Scientist: The target is a MarR family transcriptional regulator from Natronomonas.

Target sequence: MSTDDPVELGVQLLARLEHAELSLPELIDRIETVSTHPETTRAILEEAERRGHISRDGETVKPVSGQFLSFESEVVTRGGEFECRRCGASISTGYFMKLEAGEHGPFGSSCIRKVTGRE

Starting binder: NLQAKAYEEIVFGAFQPKRKWRKRMKEAKKNGEEFTEESEDFLKMMEAGRKELEDVLEKFLDKNPGVEVPDDLVDTGLEIAKEFAFDMLNN

Backbone model:
């Protein structure tokens, strides 16, 4: 699989979620941190489901993967001037997920926890 | 089932007006402007968002003649967009 493909990056994000369950809008909220193009967001959802990383039960989505992101080894922090990819806030410390397809971020500290389900 | 697919189309579509509303909120904050659910600019953007979702649903119904969808499906999508635009930090 291509390591710079936004669909692959999104699928890898969804493979690492810790939520017991999400609503469909909550899932799309996480997908949109990767891409806001509707065709791409649909492709991410469809491929993640096809690979078994998520399962659907009506309007509820359940992450299936048991391999949660290690914040000690798979999250990198950097100082600078960033905008959080989820909420758009200006932040001075950016959190980045180290996924196989590439780094995903920056996020503020509360948003990376919300996106991954580590609240 | 086609009714579930209509819901999915509206949910995916709701993130279009949501993104536009978040962009406007960010600009307002940057400029020191007040921008809330009661703002006149938001009410106009809400009407534009409604038309966007009506178009999404219309295109779905054109491709799936005879499918029945809830009367309030567009309103549901607008509430989702509003929820995620204004309550982003708590999701």
């Amino acid at each position: 699989m291509s390591t710079d493909d936004p669909v692959e990056l999104g699928v890898q994000l969804l493979a690492r979620l810790e939520h017991a369950e999400l609503s469909l809008p909550e899932l799309i909220d996480r997908i949109e941190t990767v891409s806001t193009h509707p065709e791409t967001t649909r492709a991410i959802l469809e491929e993640a489901e096809r690979r078994g990383h998520i399962s659907r039960d009506g309007e509820t989505v359940k992450p299936v993967s048991g391999q949660f992101l290690s914040f000690e080894s798979e999250v990198v922090t950097r100082g600078g001037e960033f905008e959080c990819r989820r909420c758009g806030a200006s932040i001075s410390t950016g959190y980045f997920m180290k996924l196989e397809a590439g780094e995903h971020g920056p996020f503020g500290s509360s948003c990376i926890r919300k996106v991954t389900g580590r609240e | 089932n086609l009714q579930a697919k209509a819901y999915e189309e509206i949910v995916f579509g709701a993130f279009q007006p949501k993104r536009k509303w978040r962009k406007r909120m960010k600009e307002a904050k940057k400029n020191g402007e007040e921008f809330t659910e009661e703002s006149e600019d938001f009410l106009k953007m809400m009407e534009a968002g409604r038309k966007e979702l009506e178009d999404v649903l219309e295109k779905f119904l054109d491709k799936n003649p005879g499918v029945e969808v809830p009367d309030d499906l567009v309103d549901t999508g607008l509430e989702i967009a509003k929820e995620f635009a204004f309550d982003m930090l708590n999701n």

Colleague: Every structure and binding effect we discuss is computed, not measured.

Scientist: The first step is E8Y+R19H, on the binder's first helix. E8 touches target L24 and forms a salt bridge with R56, while R19 pairs with target E32 and touches T36.

Colleague: The pair is computed to be unfavorable. Y8 lies against target L24, L45 and R56 and hydrogen-bonds to the G58 backbone, and H19 hydrogen-bonds to E32. These may not repay the lost salt bridges.

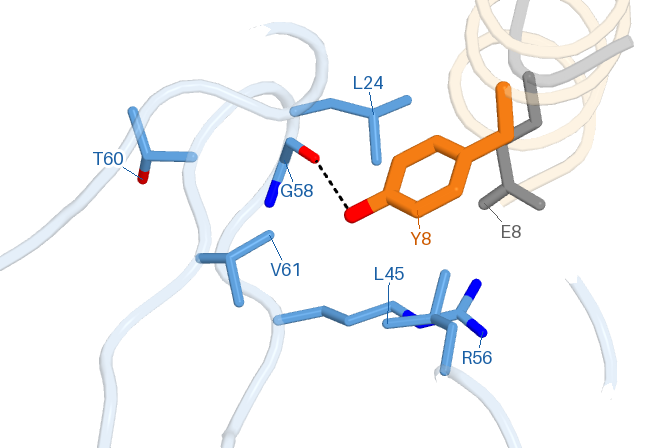
E8Y beside target L24, L45, R56 and G58, with the old side chain gray, the new one orange and target residues blue. The close-ups each come from a single predicted structure, whose polar contacts are dashed; the discussion ignores those that don't recur across predictions.

Scientist: What about F15Y+K26H? Binder F15 rests on target P25, I28, D29 and E32, and K26 pairs with target E83.

Colleague: That is computed to be strongly unfavorable. Y15 touches only E32 and T36, and H26 moves to target G88 and A89. The added hydroxyl may pull the ring off the nonpolar P25 and I28.

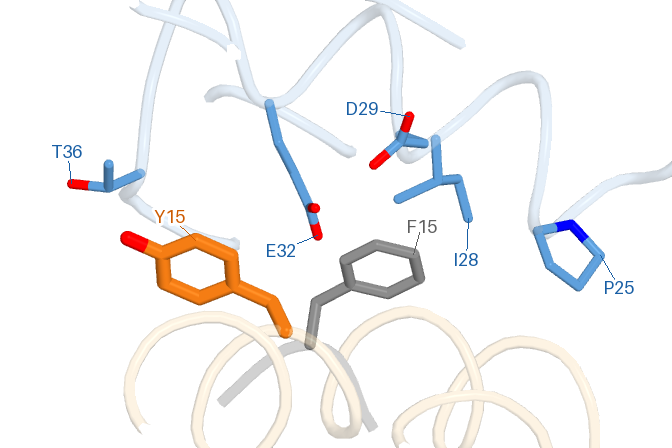
F15Y with target P25, I28, D29, E32 and T36.

Scientist: Next is E8L+K18E+M88H. Binder E8 pairs with target R56, K18 with E32, and M88, in the binder's tail, touches R86 and C87.

Colleague: The computed effect is very unfavorable, with no reliable placement of the binder. E18 might repel target E32, but no single mutation can be blamed.

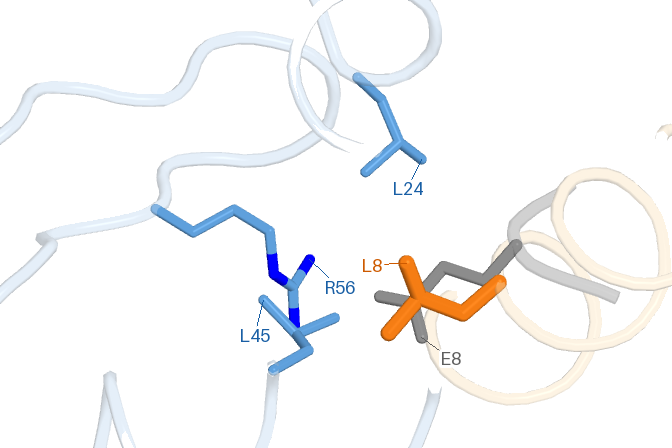
E8L with target L24, L45 and R56.

Scientist: And Q16M+R19K? Binder Q16 grazes target P38, and R19 bridges to E32.

Colleague: It is computed to be about neutral, so we keep the starting design. M16 makes no lasting contact, and K19 hydrogen-bonds to target T36. The bridge from position 19 therefore seems dispensable here.

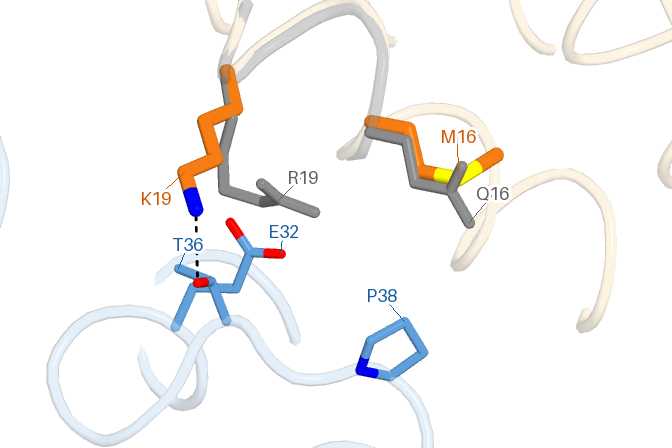
R19K and Q16M with target E32, T36 and P38.

Scientist: E8M+R19V changes the binder residues that pair with target R56 and E32. How does it fare?

Colleague: This step is computed to be highly unfavorable. M8 touches target L24 and R56, and V19 only T36. Both charges are gone, and valine suits helices poorly, so either may contribute.

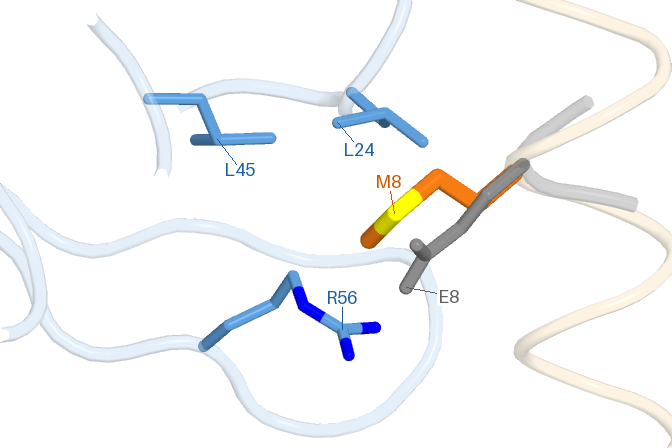
E8M with target L24, L45 and R56.

Scientist: Take Y7Q+Q16E+R22E. Binder Y7 lies against target L24 and E59, Q16 skims P38, and R22 hydrogen-bonds to the C87 backbone.

Colleague: Together they are computed to be unfavorable. Q7 hardly reaches E59, and neither glutamate holds a contact. Losing the ring's cover of L24 and arginine's hydrogen bond could both matter.

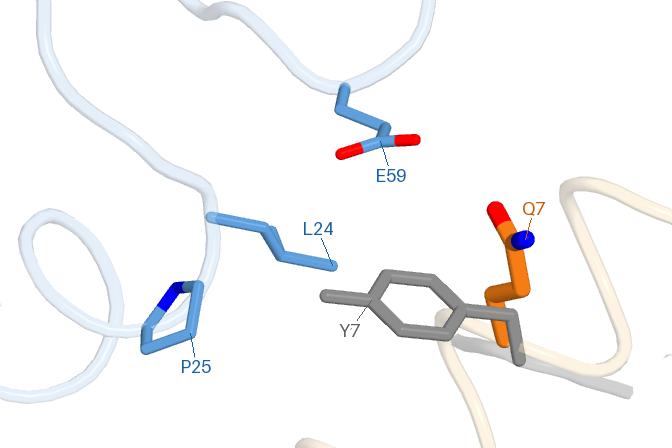
Y7Q with target L24, P25 and E59.

Scientist: How about F15L+K18I+F84Y? Binder F15 covers target P25 and I28, K18 pairs with E32, and F84, on the third helix, meets P25, E26 and D29.

Colleague: The combination is computed to be strongly unfavorable, and the binder's position becomes uncertain. Altering both rings around P25 may be the cause, but there are no contacts to confirm it.

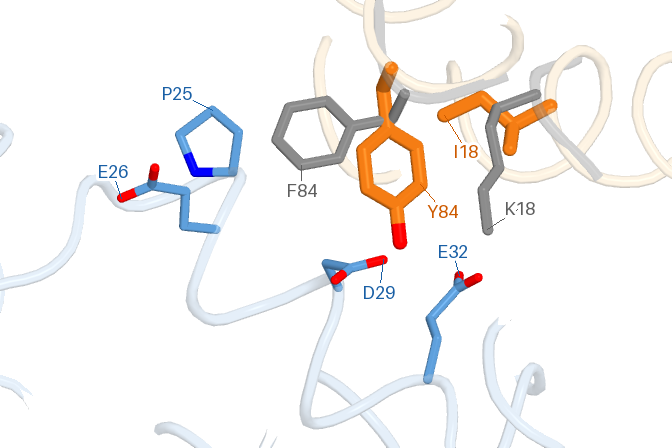
F84Y and K18I, laid onto the earlier design's pose, with target P25, E26, D29 and E32.

Scientist: Then F15H+K26D, replacing the binder's ring over target P25 and I28 and its lysine beside E83?

Colleague: Its computed effect is heavily unfavorable. H15 keeps I28 and hydrogen-bonds to E32 but leaves P25, while D26 finds no partner. Histidine is probably too polar here, and aspartate may be repelled by E83.

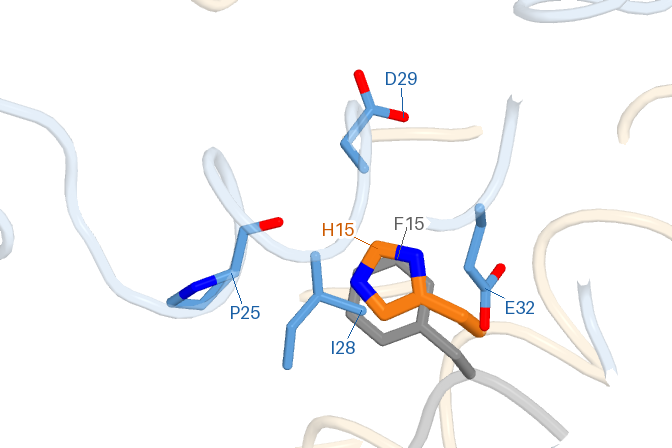
F15H with target P25, I28, D29 and E32.

Scientist: Now E8L+F12L. Binder E8 contacts target L24 and R56, and F12 sits among I28, T41, R42 and L45.

Colleague: This is computed to be favorable and becomes the running best. L8 touches L24 and L45, while L12 keeps I28, T41 and R42 but releases L45. The leucines may share this largely nonpolar patch well enough to offset the lost R56 bridge. E8L also appeared in an unfavorable step, so its companions evidently matter.

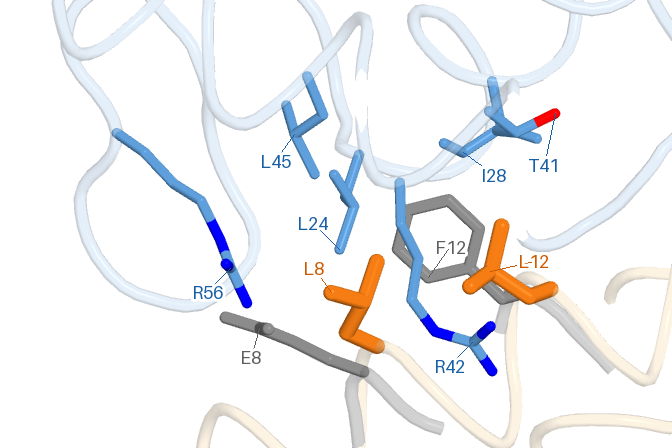
F12L and E8L with target L24, I28, T41, R42, L45 and R56.

Scientist: On that design, what does K26N+D87E+M88Q do? Binder K26 contacts target E83 and the G88 backbone, D87 has no regular partner, and M88 touches R86 and C87.

Colleague: The trio is computed to be favorable, and all are carried into the running best. N26 hydrogen-bonds to the target C87 backbone, binder E87 bridges to target R86 and K114, and Q88 makes no lasting contact. Binder L89 and N90 also gain target K114 and S110. Glutamate's longer reach may help seat the tail, though no mutation is isolated.

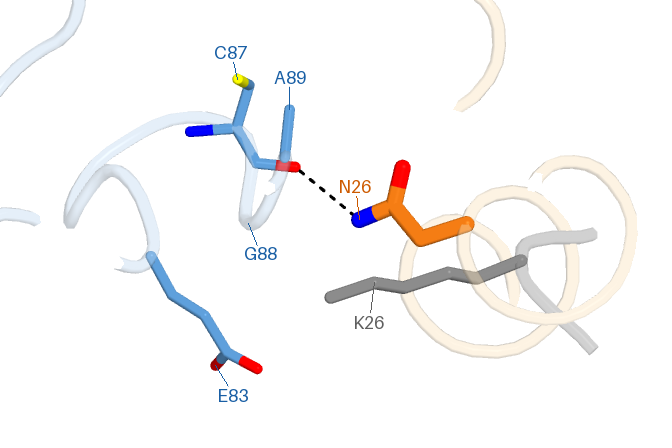
K26N with target E83, C87, G88 and A89.

Scientist: Next comes Y7K+K30S+E87Q. Binder Y7 touches target L24 and E59, K30 now pairs with E83, and E87 with R86 and K114.

Colleague: That is computed to be very unfavorable, and no dependable binding arrangement emerges. Weakening several separate attachment points together might explain it.

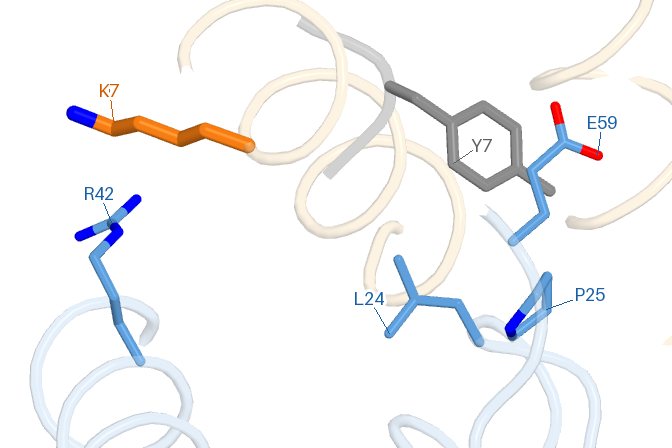
Y7K, laid onto the earlier design's pose, with target L24, P25, R42 and E59.

Scientist: What of F84L+E87D? Binder F84 spans target P25, E26 and D29, and E87 reaches R86 and K114.

Colleague: The result is computed to be unfavorable. L84 retains only D29 and D87 only R86, while binder F15 slips off P25. Both replacements may be too short.

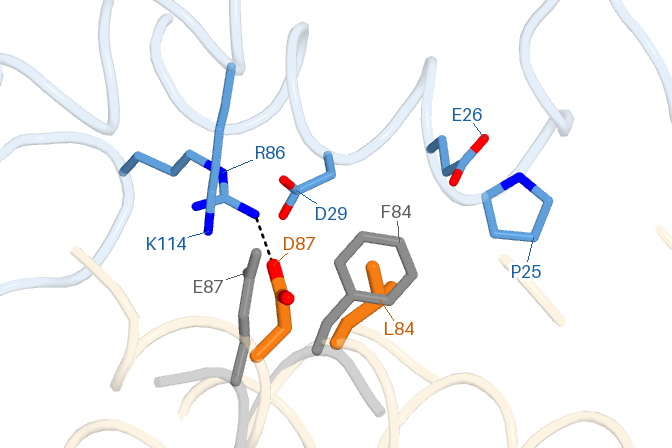
F84L and E87D with target P25, E26, D29, R86 and K114.

Scientist: And F84Q+N91Q? Binder F84 covers target P25, while the terminal N91 touches G108 and hydrogen-bonds to the backbone of S109, S110 and C111.

Colleague: They are computed to be strongly unfavorable. Q84 hydrogen-bonds to the P25 backbone, but binder F15 loses P25, I28 and D29, and Q91 detaches. F84 may brace F15, and asparagine may have the right length to cap the target helix starting at S109.

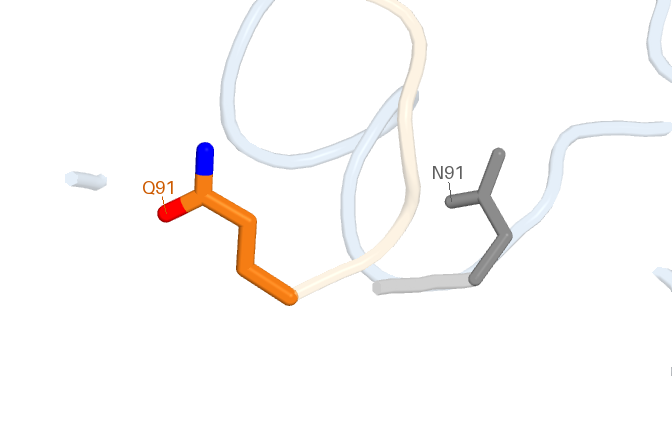
N91Q, with the old binder laid onto the new pose and no target residue close enough to draw.

Scientist: Consider R22N+N26L+N91L. Binder R22 and N26 hydrogen-bond to the target C87 backbone, and N91 to that of S109 through C111.

Colleague: This set is computed to be unfavorable. N22 and L91 lose contact, and L26 simply touches target G88. Leucine side chains cannot hydrogen-bond, and N22 probably falls short.

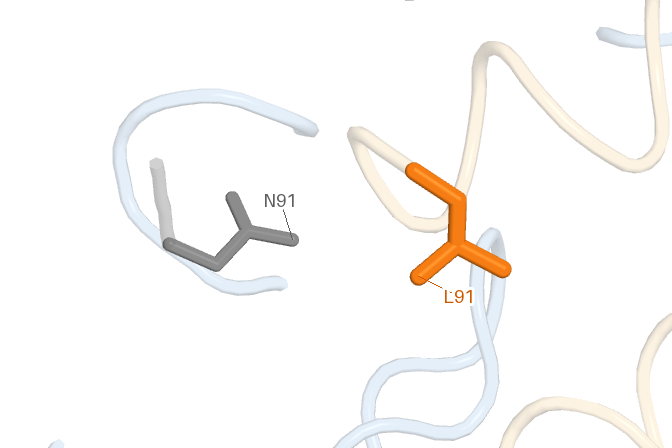
N91L, with the old binder laid onto the new pose and no target residue near enough to show.

Scientist: How does I80L+F84Y+E87Q fare? Binder I80 and F84 both touch target P25, and E87 pairs with R86 and K114.

Colleague: It is computed to be unfavorable. L80 and Y84 keep their predecessors' contacts, and Y84 adds a hydrogen bond to the target E26 backbone. However, Q87 only brushes its partners, and binder N91 loses its bonds to S109 and S110. A looser tail is a plausible cause.

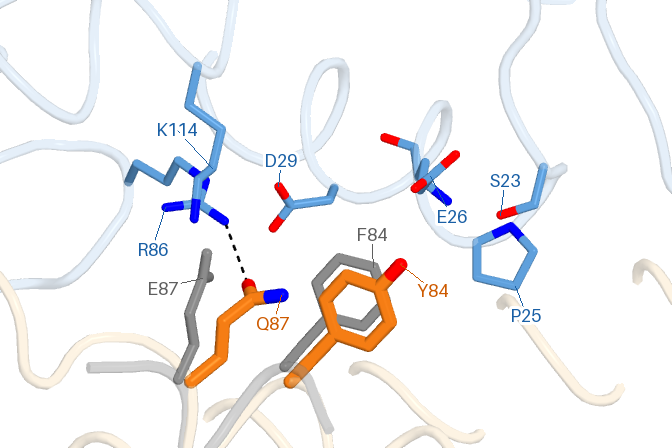
F84Y and E87Q with target P25, E26, D29, R86 and K114.

Scientist: What about L12I+E87Y? Binder L12 touches target I28, T41 and R42, and E87 bridges to R86 and K114.

Colleague: The computed effect is roughly neutral, so the running best stays. I12 touches target P38 and T41, and Y87 has no steady partner. Binder Q88 gains hydrogen bonds to target D29 and R86, which may compensate, so E87's bridges are apparently not essential.

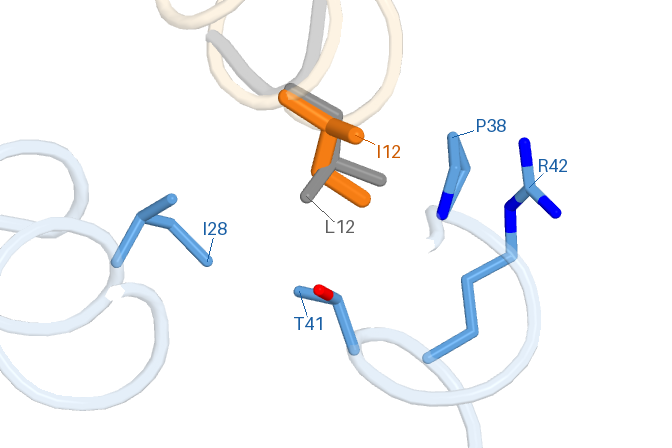
L12I with target I28, P38, T41 and R42.

Scientist: And Y7L+E9Y+L89M? Binder Y7 meets target L24 and E59, E9 pairs with R42, and L89 nestles against C87, C111 and K114.

Colleague: These are computed to be highly unfavorable. L7 keeps its partners, but Y9 scarcely meets R42 and M89 retains only C87. The lost salt bridge and poorer tail fit may both contribute.

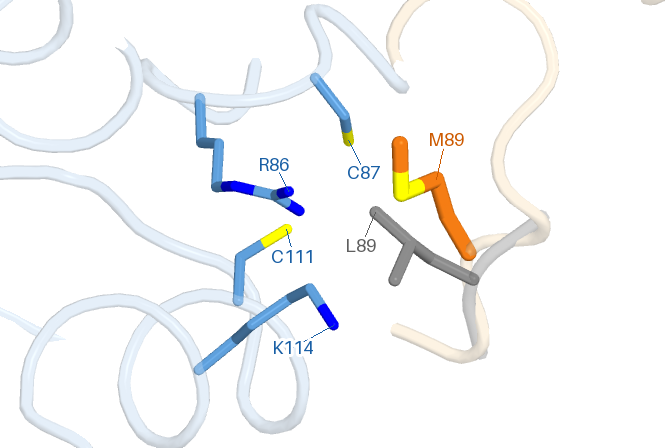
L89M with target R86, C87, C111 and K114.

Scientist: Which design is best overall?

Colleague: The one carrying E8L+F12L+K26N+D87E+M88Q. It is predicted to bind far better than the start, and its modelled interface is confident.

Final binder: NLQAKAYLEIVLGAFQPKRKWRKRMNEAKKNGEEFTEESEDFLKMMEAGRKELEDVLEKFLDKNPGVEVPDDLVDTGLEIAKEFAFEQLNN

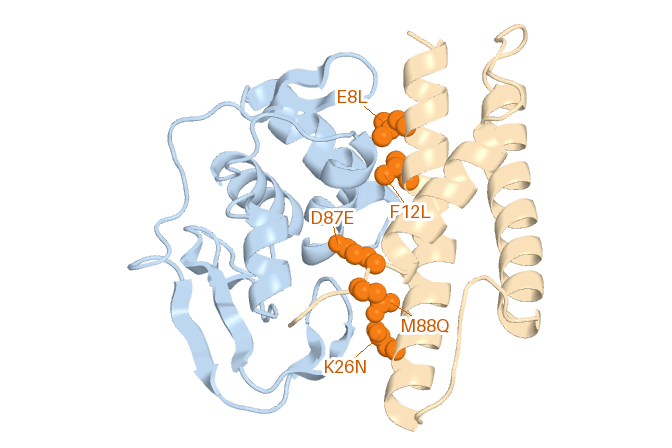
The final complex, with the target pale blue, the binder pale orange and side chains that differ from the start as orange spheres.

Scientist: What does this target want from a binder?

Colleague: The predictions favor nonpolar cover over target L24, P25, I28 and L45, supplied by binder Y7, L8, V11, L12, F15, I80 and F84. Around it, binder E9 complements target R42, and a basic residue at 19 sits by E32 and T36.

At the second patch, they favor hydrogen-bond donors at binder 22 and 26 for the target C87 backbone, and K30 opposite E83. In the tail, L89 fits against target C87, C111 and K114, and N91 meets the backbone of S109 through C111. Binder E87 suits target R86 and K114, though it can be traded for other contacts.

They argue against replacing the phenylalanines at 15 and 84, losing N91, or placing acidic residues near target E32 and E83. Every step changes several residues, so these preferences remain inferences from combinations.